The target was a YfiR family protein from Sulfurimonas.

Target sequence: MKQFLIFFILFSELLLANNLNYEMKIYDTIFHALFPTKKRVKVWSDNTEKLQQLAKLAIISPVKQQKNADILLLTNLSDIQNETPKFVCDYKLLKNYRTSAIGGFYWQKGRPNIIFLEKNLKKFHIKLPASMQEYIEE

Starting minibinder sequence: MKKRYFYLFEFVQKDGKSYYAFSMGEKTEEEVKEAAERHLEEAVSLGRVSKDDVKTEIYEIDEEEQ

Computed backbone of the complex, before any changes:
Amino acid sequence: MKQFLIFFILFSELLLANNLNYEMKIYDTIFHALFPTKKRVKVWSDNTEKLQQLAKLAIISPVKQQKNADILLLTNLSDIQNETPKFVCDYKLLKNYRTSAIGGFYWQKGRPNIIFLEKNLKKFHIKLPASMQEYIEE
Amino acid sequence: MKKRYFYLFEFVQKDGKSYYAFSMGEKTEEEVKEAAERHLEEAVSLGRVSKDDVKTEIYEIDEEEQ
């Protein structure tokens, strides 16, 4: 049991790590663009399962407290009052976090959508690479 | 009317590590290849990808919301 079970579990984890789904690859691209000088970005999320999945990305360092985060990944409306930069997973949340949401990624009619908000990018001194400029609104 | 399409670019390096990029928007095959080349050039200029021995793969993503 020990040798075969350990080998099977380890082999399964290696396969999973080598086959990131498209969404995870998109998040990897986004976080590298948002934080070009960081090897690890501290992320808090209201969705612990989604954060646990995304933590498989080398750039993401999950944190348990919002105050320790570089950015908040928000999937639902919640009573969050801090001004930490926010990245949202639903189009509707952009309005709810108008002063701190720097952008979002969400699926709409089966297609991925990406938007960044110019006002908040400037507020938090985030400069996106040239390839990302077309997704900036306002 | 433009349809929104999503293209994922994967730049596979000699050591097997990948750098990703993407573009949105309806594109011809030529425009997709041009976009991939621009993204690669940017990644090289930022020091994230070595141009030597890089393999470019292009994916059109059309998955339903999860």
């Amino acid at each position: 049991m020990k040798q075969f079970l350990i080998f099977f579990i380890l082999f399964s984890e290696l396969l999973l790590a080598n086959n990131l789904n498209y969404e995870m690859k998109i998040y990897d691209t986004i976080f590298h663009a948002l934080f070009p000088t960081k090897k690890r970005v501290k992320v808090w999320s209201d969705n612990t399962e989604k954060l646990q999945q995304l933590a498989k990305l080398a750039i993401i360092s999950p944190v348990k407290q919002q105050k320790n985060a570089d950015i908040l990944l928000l999937t639902n409306l919640s009573d969050i009052q801090n001004e930490t930069p926010k990245f949202v997973c639903d189009y509707k949340l952009l309005k709810n976090y108008r002063t701190s949401a720097i952008g979002g990624f969400y699926w709409q009619k089966g297609r991925p959508n990406i938007i960044f908000l110019e006002k908040n990018l400037k507020k938090f001194h985030i400069k996106l690479p040239a390839s990302m400029q077309e997704y900036i609104e306002e | 009317m433009k349809k929104r399409y999503f293209y994922l670019f994967e730049f596979v390096q000699k050591d097997g590590k990948s750098y990703y990029a993407f573009s949105m928007g309806e594109k011809t095959e030529e425009e997709v290849k041009e976009a991939a080349e621009r993204h690669l050039e940017e990644a090289v200029s930022l020091g994230r990808v070595s141009k030597d021995d890089v393999k470019t793969e292009i994916y059109e993503i059309d998955e339903e919301e999860q």

All structures and binding outcomes described here were predicted by computation, not measured.

## Candidate 1: Phe6Met and Met24Pro

The first candidate combined Phe6Met, on the binder's first strand, with Met24Pro, on its second. It came out far behind in the prediction against the starting design, our initial reference.

Phe6 had rested against target Ile26 and Pro112. Met24 had lain against target Asn113, Ile114 and Tyr135, with its backbone hydrogen-bonded to Tyr135. The candidate could not be placed reliably. Proline lacks a backbone NH and often disrupts strands, but either substitution could have been responsible.

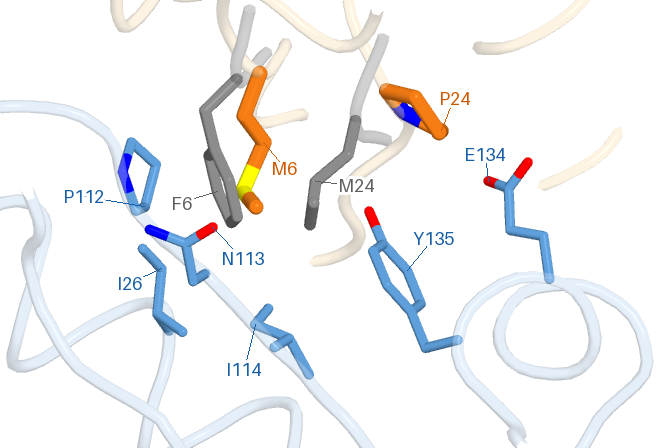
Phe6Met and Met24Pro, with old side chains in gray, new ones in orange, and target residues including Ile26, Pro112 and Tyr135 in blue. Here and below, any dashes link polar atoms that lie close in one sampled model; a bond that most other predictions lack is treated as absent in the text.

## Candidate 2: Phe22Leu

Phe22Leu, on the second strand, brought a large predicted loss.

Phe22 had sat within a mostly hydrophobic patch of the target: Ile26, Thr29, Ile30, Ile114, Met132 and Tyr135. With leucine, no dependable binding arrangement emerged. Leucine is also hydrophobic, so the size and flat shape of the ring probably mattered.

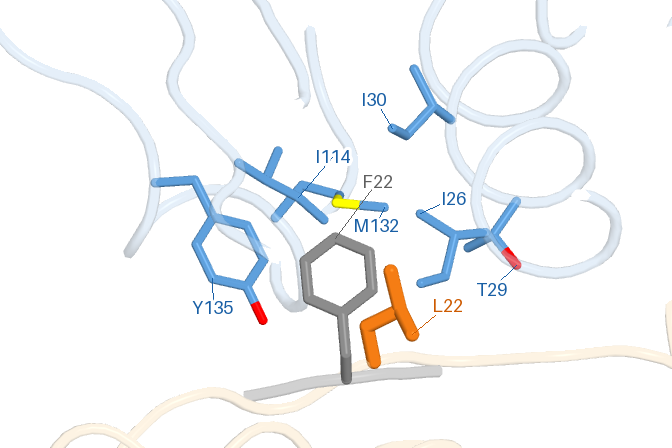
Phe22Leu among target Ile26, Thr29, Ile30, Ile114, Met132 and Tyr135.

## Candidate 3: Glu63Thr and Glu65Ile

With Glu63Thr and Glu65Ile in the binder's C-terminal tail, computed binding went down.

Glu63 had grazed target Trp107 and Gly110, while Glu65 had leaned on Trp107. The new residues' contacts were uncertain. Removing negative charge near target Lys109 and Arg111 may have hurt, although the substitutions were not tested separately.

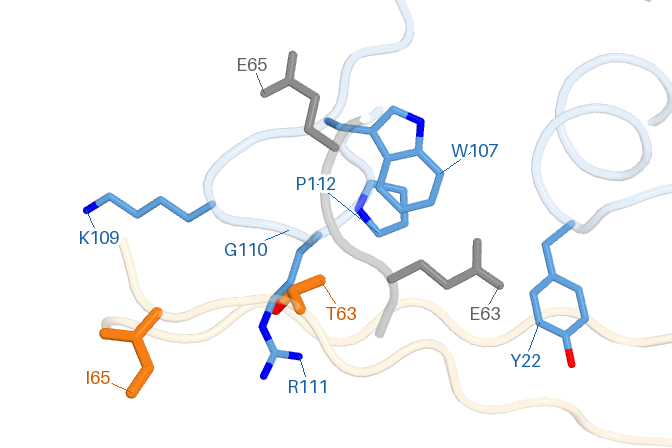
Glu63Thr and Glu65Ile, laid onto the earlier design's pose, near target Trp107, Lys109, Gly110 and Arg111.

## Candidate 4: Phe22Ala

Back on the second strand, Phe22Ala underperformed in silico by a wide margin.

Only a methyl group remained where the ring had reached target residues such as Ile26, Ile114 and Tyr135, and the binder's position became doubtful. As with leucine, a smaller side chain presumably left the hydrophobic patch poorly filled.

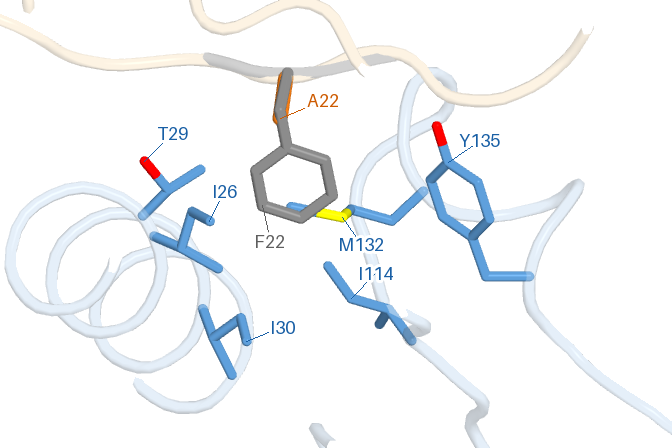
Phe22Ala, superimposed on the earlier design's pose, with target Ile26, Ile30, Ile114, Met132 and Tyr135.

## Candidate 5: Glu64Asp

The tail substitution Glu64Asp came out behind in the prediction.

Glu64 had only brushed target Trp107 and Gly110. Aspartate, with the same charge but one methylene less, kept no consistent contact. Shorter reach may have contributed, though such faint contacts offered little explanation.

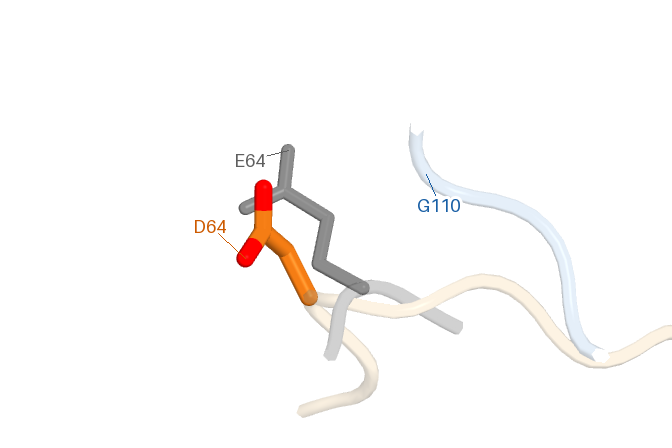
Glu64Asp beside target Gly110.

## Candidate 6: Glu42Arg

Glu42Arg reversed a charge on the binder's helix, and computed binding went down sharply.

Glu42 had nestled against target Ser131, hydrogen-bonding to its side chain and to the backbone of Ala130 and Ser131. The arginine version gave no trustworthy complex. A carboxylate accepts hydrogen bonds and suits the exposed NH groups at the start of a target helix. Arginine, a longer, positively charged donor, probably could not fill that role.

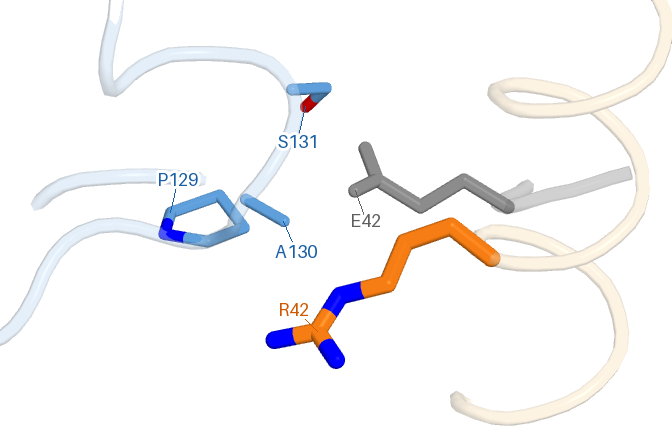
Glu42Arg with target Pro129, Ala130 and Ser131.

## Candidate 7: Phe6Tyr

On the first strand, Phe6Tyr produced a large predicted loss.

The substitution added just a hydroxyl to the ring that had met target Ile26 and Pro112, yet the binder could no longer be positioned with confidence. Those nonpolar neighbors may have offered the hydroxyl neither room nor a hydrogen-bond partner.

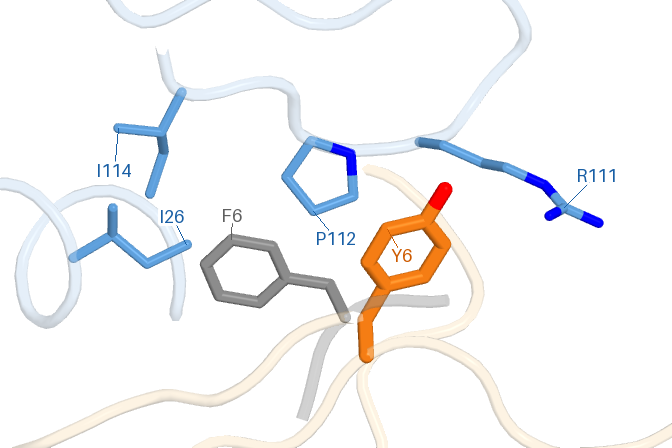
Phe6Tyr near target Ile26, Arg111, Pro112 and Ile114.

## Candidate 8: Ala21Ser and Glu64His

Ala21Ser, on the second strand, came with Glu64His, in the tail. Together they outperformed the starting design in silico, and this candidate became the reference.

Ser21 kept alanine's faint contact with target Thr29 and also brushed Ser131. His64 still grazed target Trp107, but no longer Gly110. Elsewhere, binder Glu42 gained contact with target Pro129. A subtly better fit was one possible reason, but neither substitution could be credited alone.

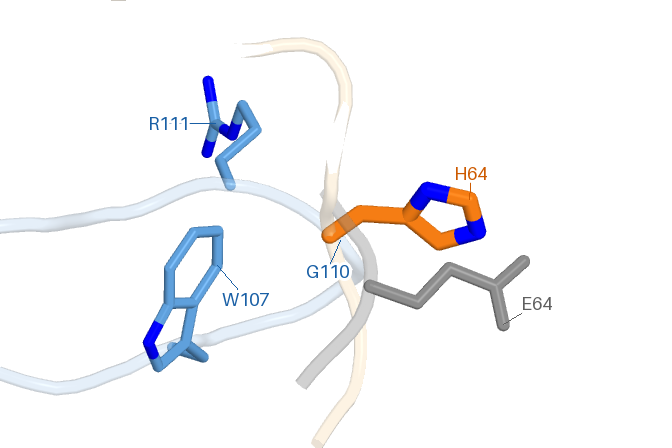
Glu64His near target Trp107, Gly110 and Arg111.

## Candidate 9: Glu60Thr

Glu60Thr, on the third strand, gave a predicted gain and joined Ser21 and His64 in the reference.

Glu60 had made no lasting contact, whereas Thr60 just reached target Tyr22. That seemed too little to explain the result. Threonine's branched side chain favors strands, so it may have steadied its binder neighbors Tyr59 and Ile61, which both lay against Tyr22.

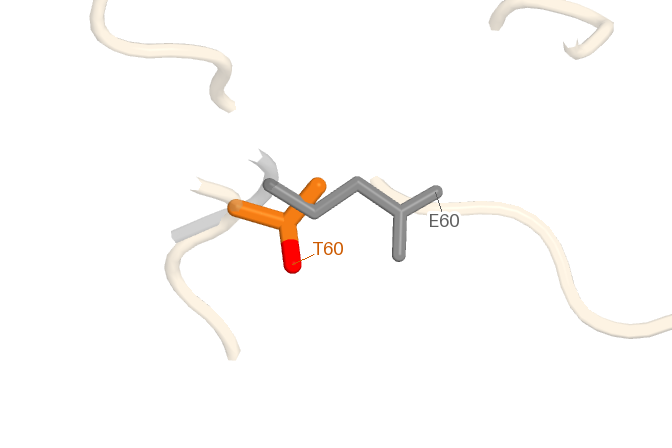
Glu60Thr, with no target residue close enough to be drawn.

## Candidate 10: Tyr5Lys and His39Phe

Pairing Tyr5Lys, in the N-terminal loop, with His39Phe, on the helix, sent computed binding down.

Lys5 lost the contact tyrosine had made with target Arg111, while Phe39, like histidine, rested on target Ser131. Binder Phe22 gained a backbone hydrogen bond to target Tyr135 and binder Glu63 met Arg111, but binder Glu42 lost its contact with target Pro129. A positive charge near Arg111 or the loss of histidine's polarity could have been the cost.

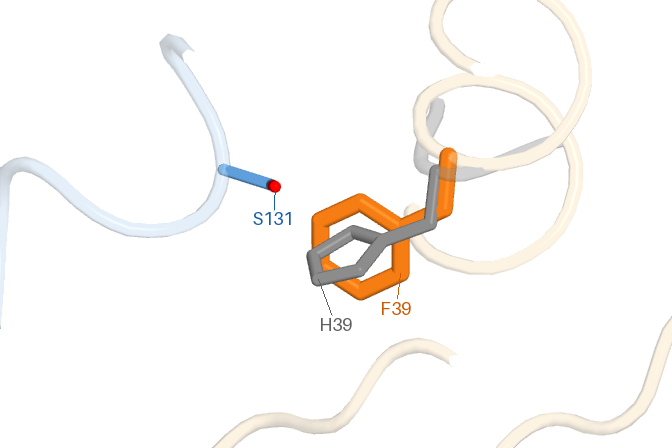
His39Phe beside target Ser131.

## Candidate 11: Ser21Gly

Ser21Gly, on the second strand, finished about level in the prediction, so the reference kept serine.

Ser21 had lightly touched target Thr29, Ser131 and Met132, and glycine retained only the touch on Thr29. Meanwhile, binder Glu10 formed a salt bridge with target Lys25. Either the serine side chain contributed little, or the new bridge offset its removal.

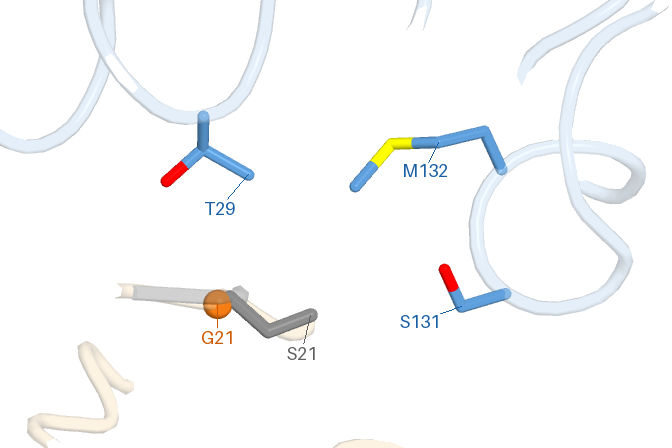
Ser21Gly with target Thr29, Ser131 and Met132.

## Candidate 12: Ser21Leu

At the same position, Ser21Leu fell far behind in the prediction.

Leucine still skimmed target Thr29 and Ser131, but not Met132. Target Arg111 lost its contact with binder Tyr5 and gained one with binder Glu63. These shifts did not explain so large a loss. Since alanine, serine and glycine had all been accommodated, leucine may simply have been too bulky.

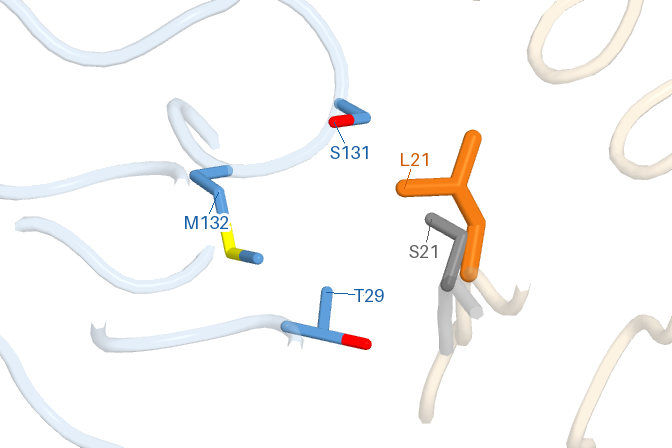
Ser21Leu with target Thr29, Ser131 and Met132.

## Candidate 13: Phe22Tyr and Tyr59Asp

Phe22Tyr and Tyr59Asp, on the second and third strands, together caused a large predicted loss.

The first added a hydroxyl to the ring in the target's hydrophobic patch. The second replaced the ring that had rested on target Tyr22 with a short, charged group. No reliable complex emerged, and either change could plausibly have spoiled the packing.

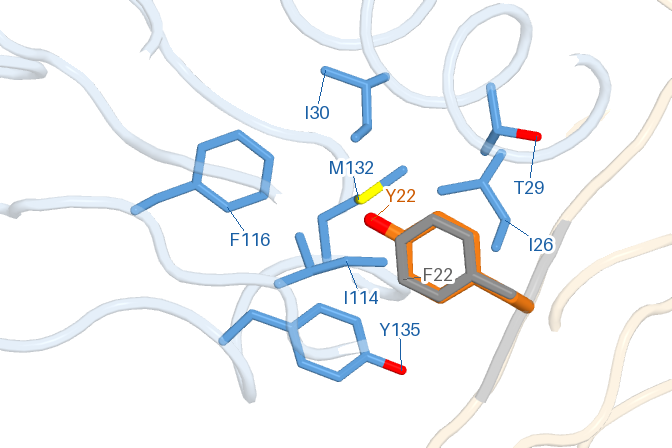
Phe22Tyr among target Ile26, Ile30, Ile114, Phe116, Met132 and Tyr135.

## Candidate 14: Ser23Tyr and His39Tyr

The candidate carrying Ser23Tyr on the second strand and His39Tyr on the helix underperformed in silico.

Tyr23, like serine, only grazed target Glu134 and Tyr135. Tyr39 stayed against target Ser131 and added a hydrogen bond to its backbone. The contacts did not account for the loss, but they showed that an extra hydrogen bond need not improve a design.

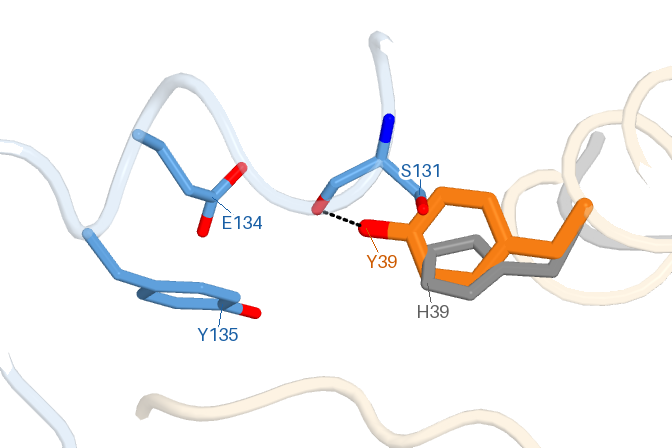
His39Tyr with target Ser131, Glu134 and Tyr135.

## Candidate 15: Phe22Tyr

With Phe22Tyr alone, computed binding dropped steeply.

Binder Tyr59 was intact this time, yet the binder's placement was again uncertain, so the hydroxyl at position 22 was sufficient to do harm. Taken with leucine and alanine, this suggested that the patch around target Ile30, Ile114 and Met132 needed a full ring without a polar tip.

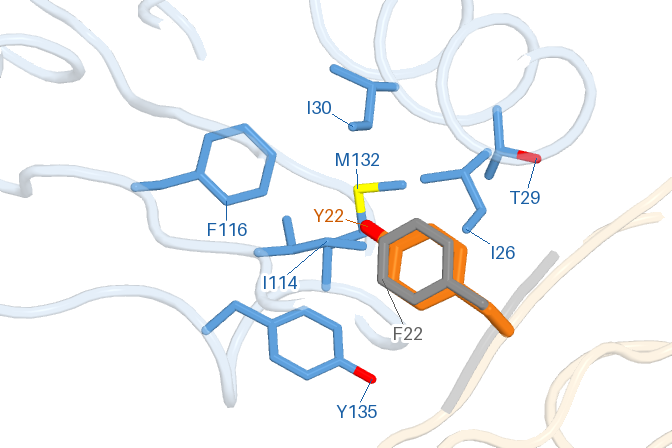
Phe22Tyr with target Ile26, Thr29, Ile30, Ile114, Phe116, Met132 and Tyr135.

## Candidate 16: Lys27Ser

Lys27Ser, in the loop after the second strand, came out ahead in the prediction and was carried into the reference.

Neither residue held a steady contact with the target. Elsewhere, binder Met24 gained contact with target Arg111 and lost its backbone hydrogen bond to target Tyr135. Binder Tyr5 left Arg111, while binder Arg4 brought a like charge close to it. These mixed changes gave no clear explanation, though altered loop shape or reduced positive charge may have helped.

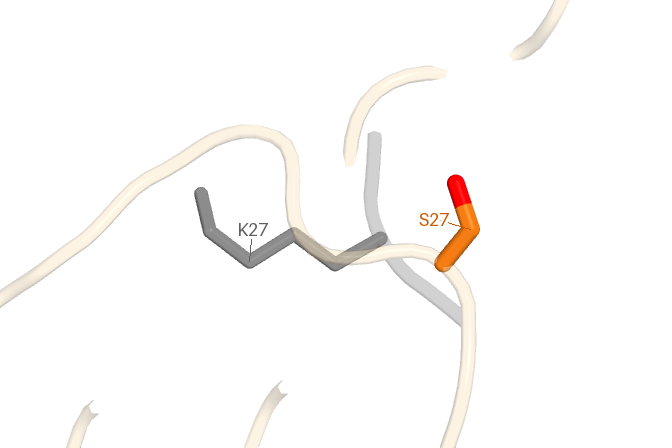
Lys27Ser, with no target residue near enough to be shown.

## Candidate 17: Arg4Lys and Gly25Arg

The loop substitutions Arg4Lys and Gly25Arg led to a predicted loss.

Where Arg4 had sat close to target Arg111, Lys4 made only glancing contact. Arg25, unlike glycine, reached the target, lying against Glu134 and forming a salt bridge with it. Binder Met24 regained its backbone hydrogen bond to target Tyr135 and left Arg111. Much of this looked favorable, so the contacts left the outcome unexplained.

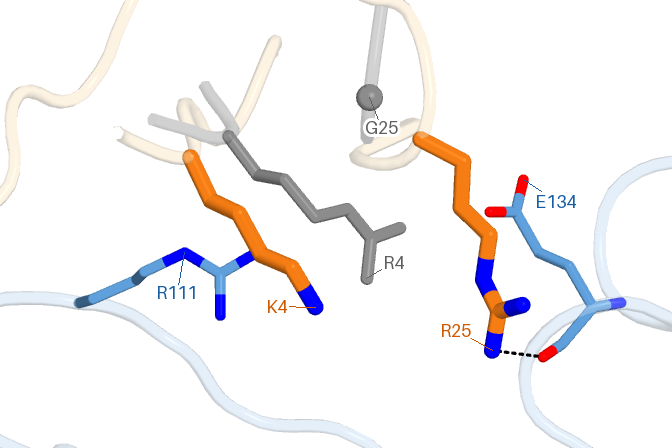
Arg4Lys and Gly25Arg with target Arg111 and Glu134.

## The resulting design

The best design overall was candidate 16, carrying Ala21Ser, Lys27Ser, Glu60Thr and Glu64His. It far outperformed the starting design in silico, and its interface was predicted with confidence.

Final sequence: MKKRYFYLFEFVQKDGKSYYSFSMGESTEEEVKEAAERHLEEAVSLGRVSKDDVKTEIYTIDEHEQ

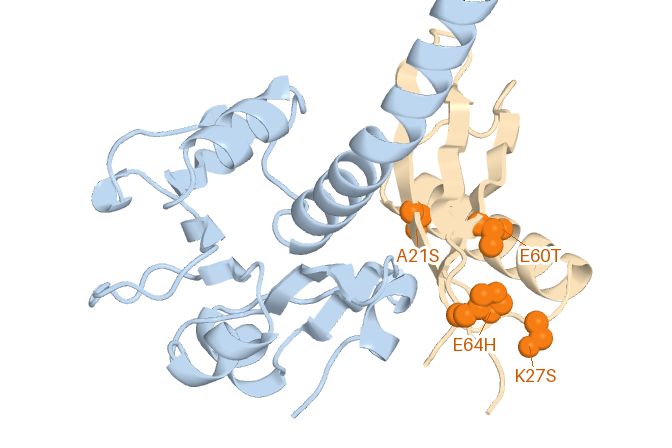
The whole final complex, with the target in pale blue, the binder in pale orange, and side chains that differ from the start as orange spheres.

## What this target wanted from a binder

The predictions favored phenylalanine at binder position 22, in the patch formed by target Ile26, Thr29, Ile30, Ile114, Met132 and Tyr135, and at position 6, against target Ile26, Pro112 and Ile114. They also favored glutamate over arginine at position 42, where it hydrogen-bonded to target Ala130 and Ser131.

Around those anchors, binder Leu8, Tyr59 and Ile61 covered target Tyr22, binder Tyr20 met target Lys25, Asp28 and Thr29, and binder His39 rested on target Ser131. Binder Tyr19 and Arg48 lay against target His32, and binder Met24 against target Arg111. None of these was varied alone, so their preferences remained open.

The predictions disfavored shrinking Phe22, adding a hydroxyl to either anchoring ring, placing a bulky leucine at position 21, and shortening Glu64 to aspartate. New hydrogen bonds and salt bridges were no guarantee of a predicted gain. What the predictions favored was an intact set of anchors, a small residue at position 21, and polar substitutions at the edge of the interface or beyond it, such as threonine at 60 and serine at 27.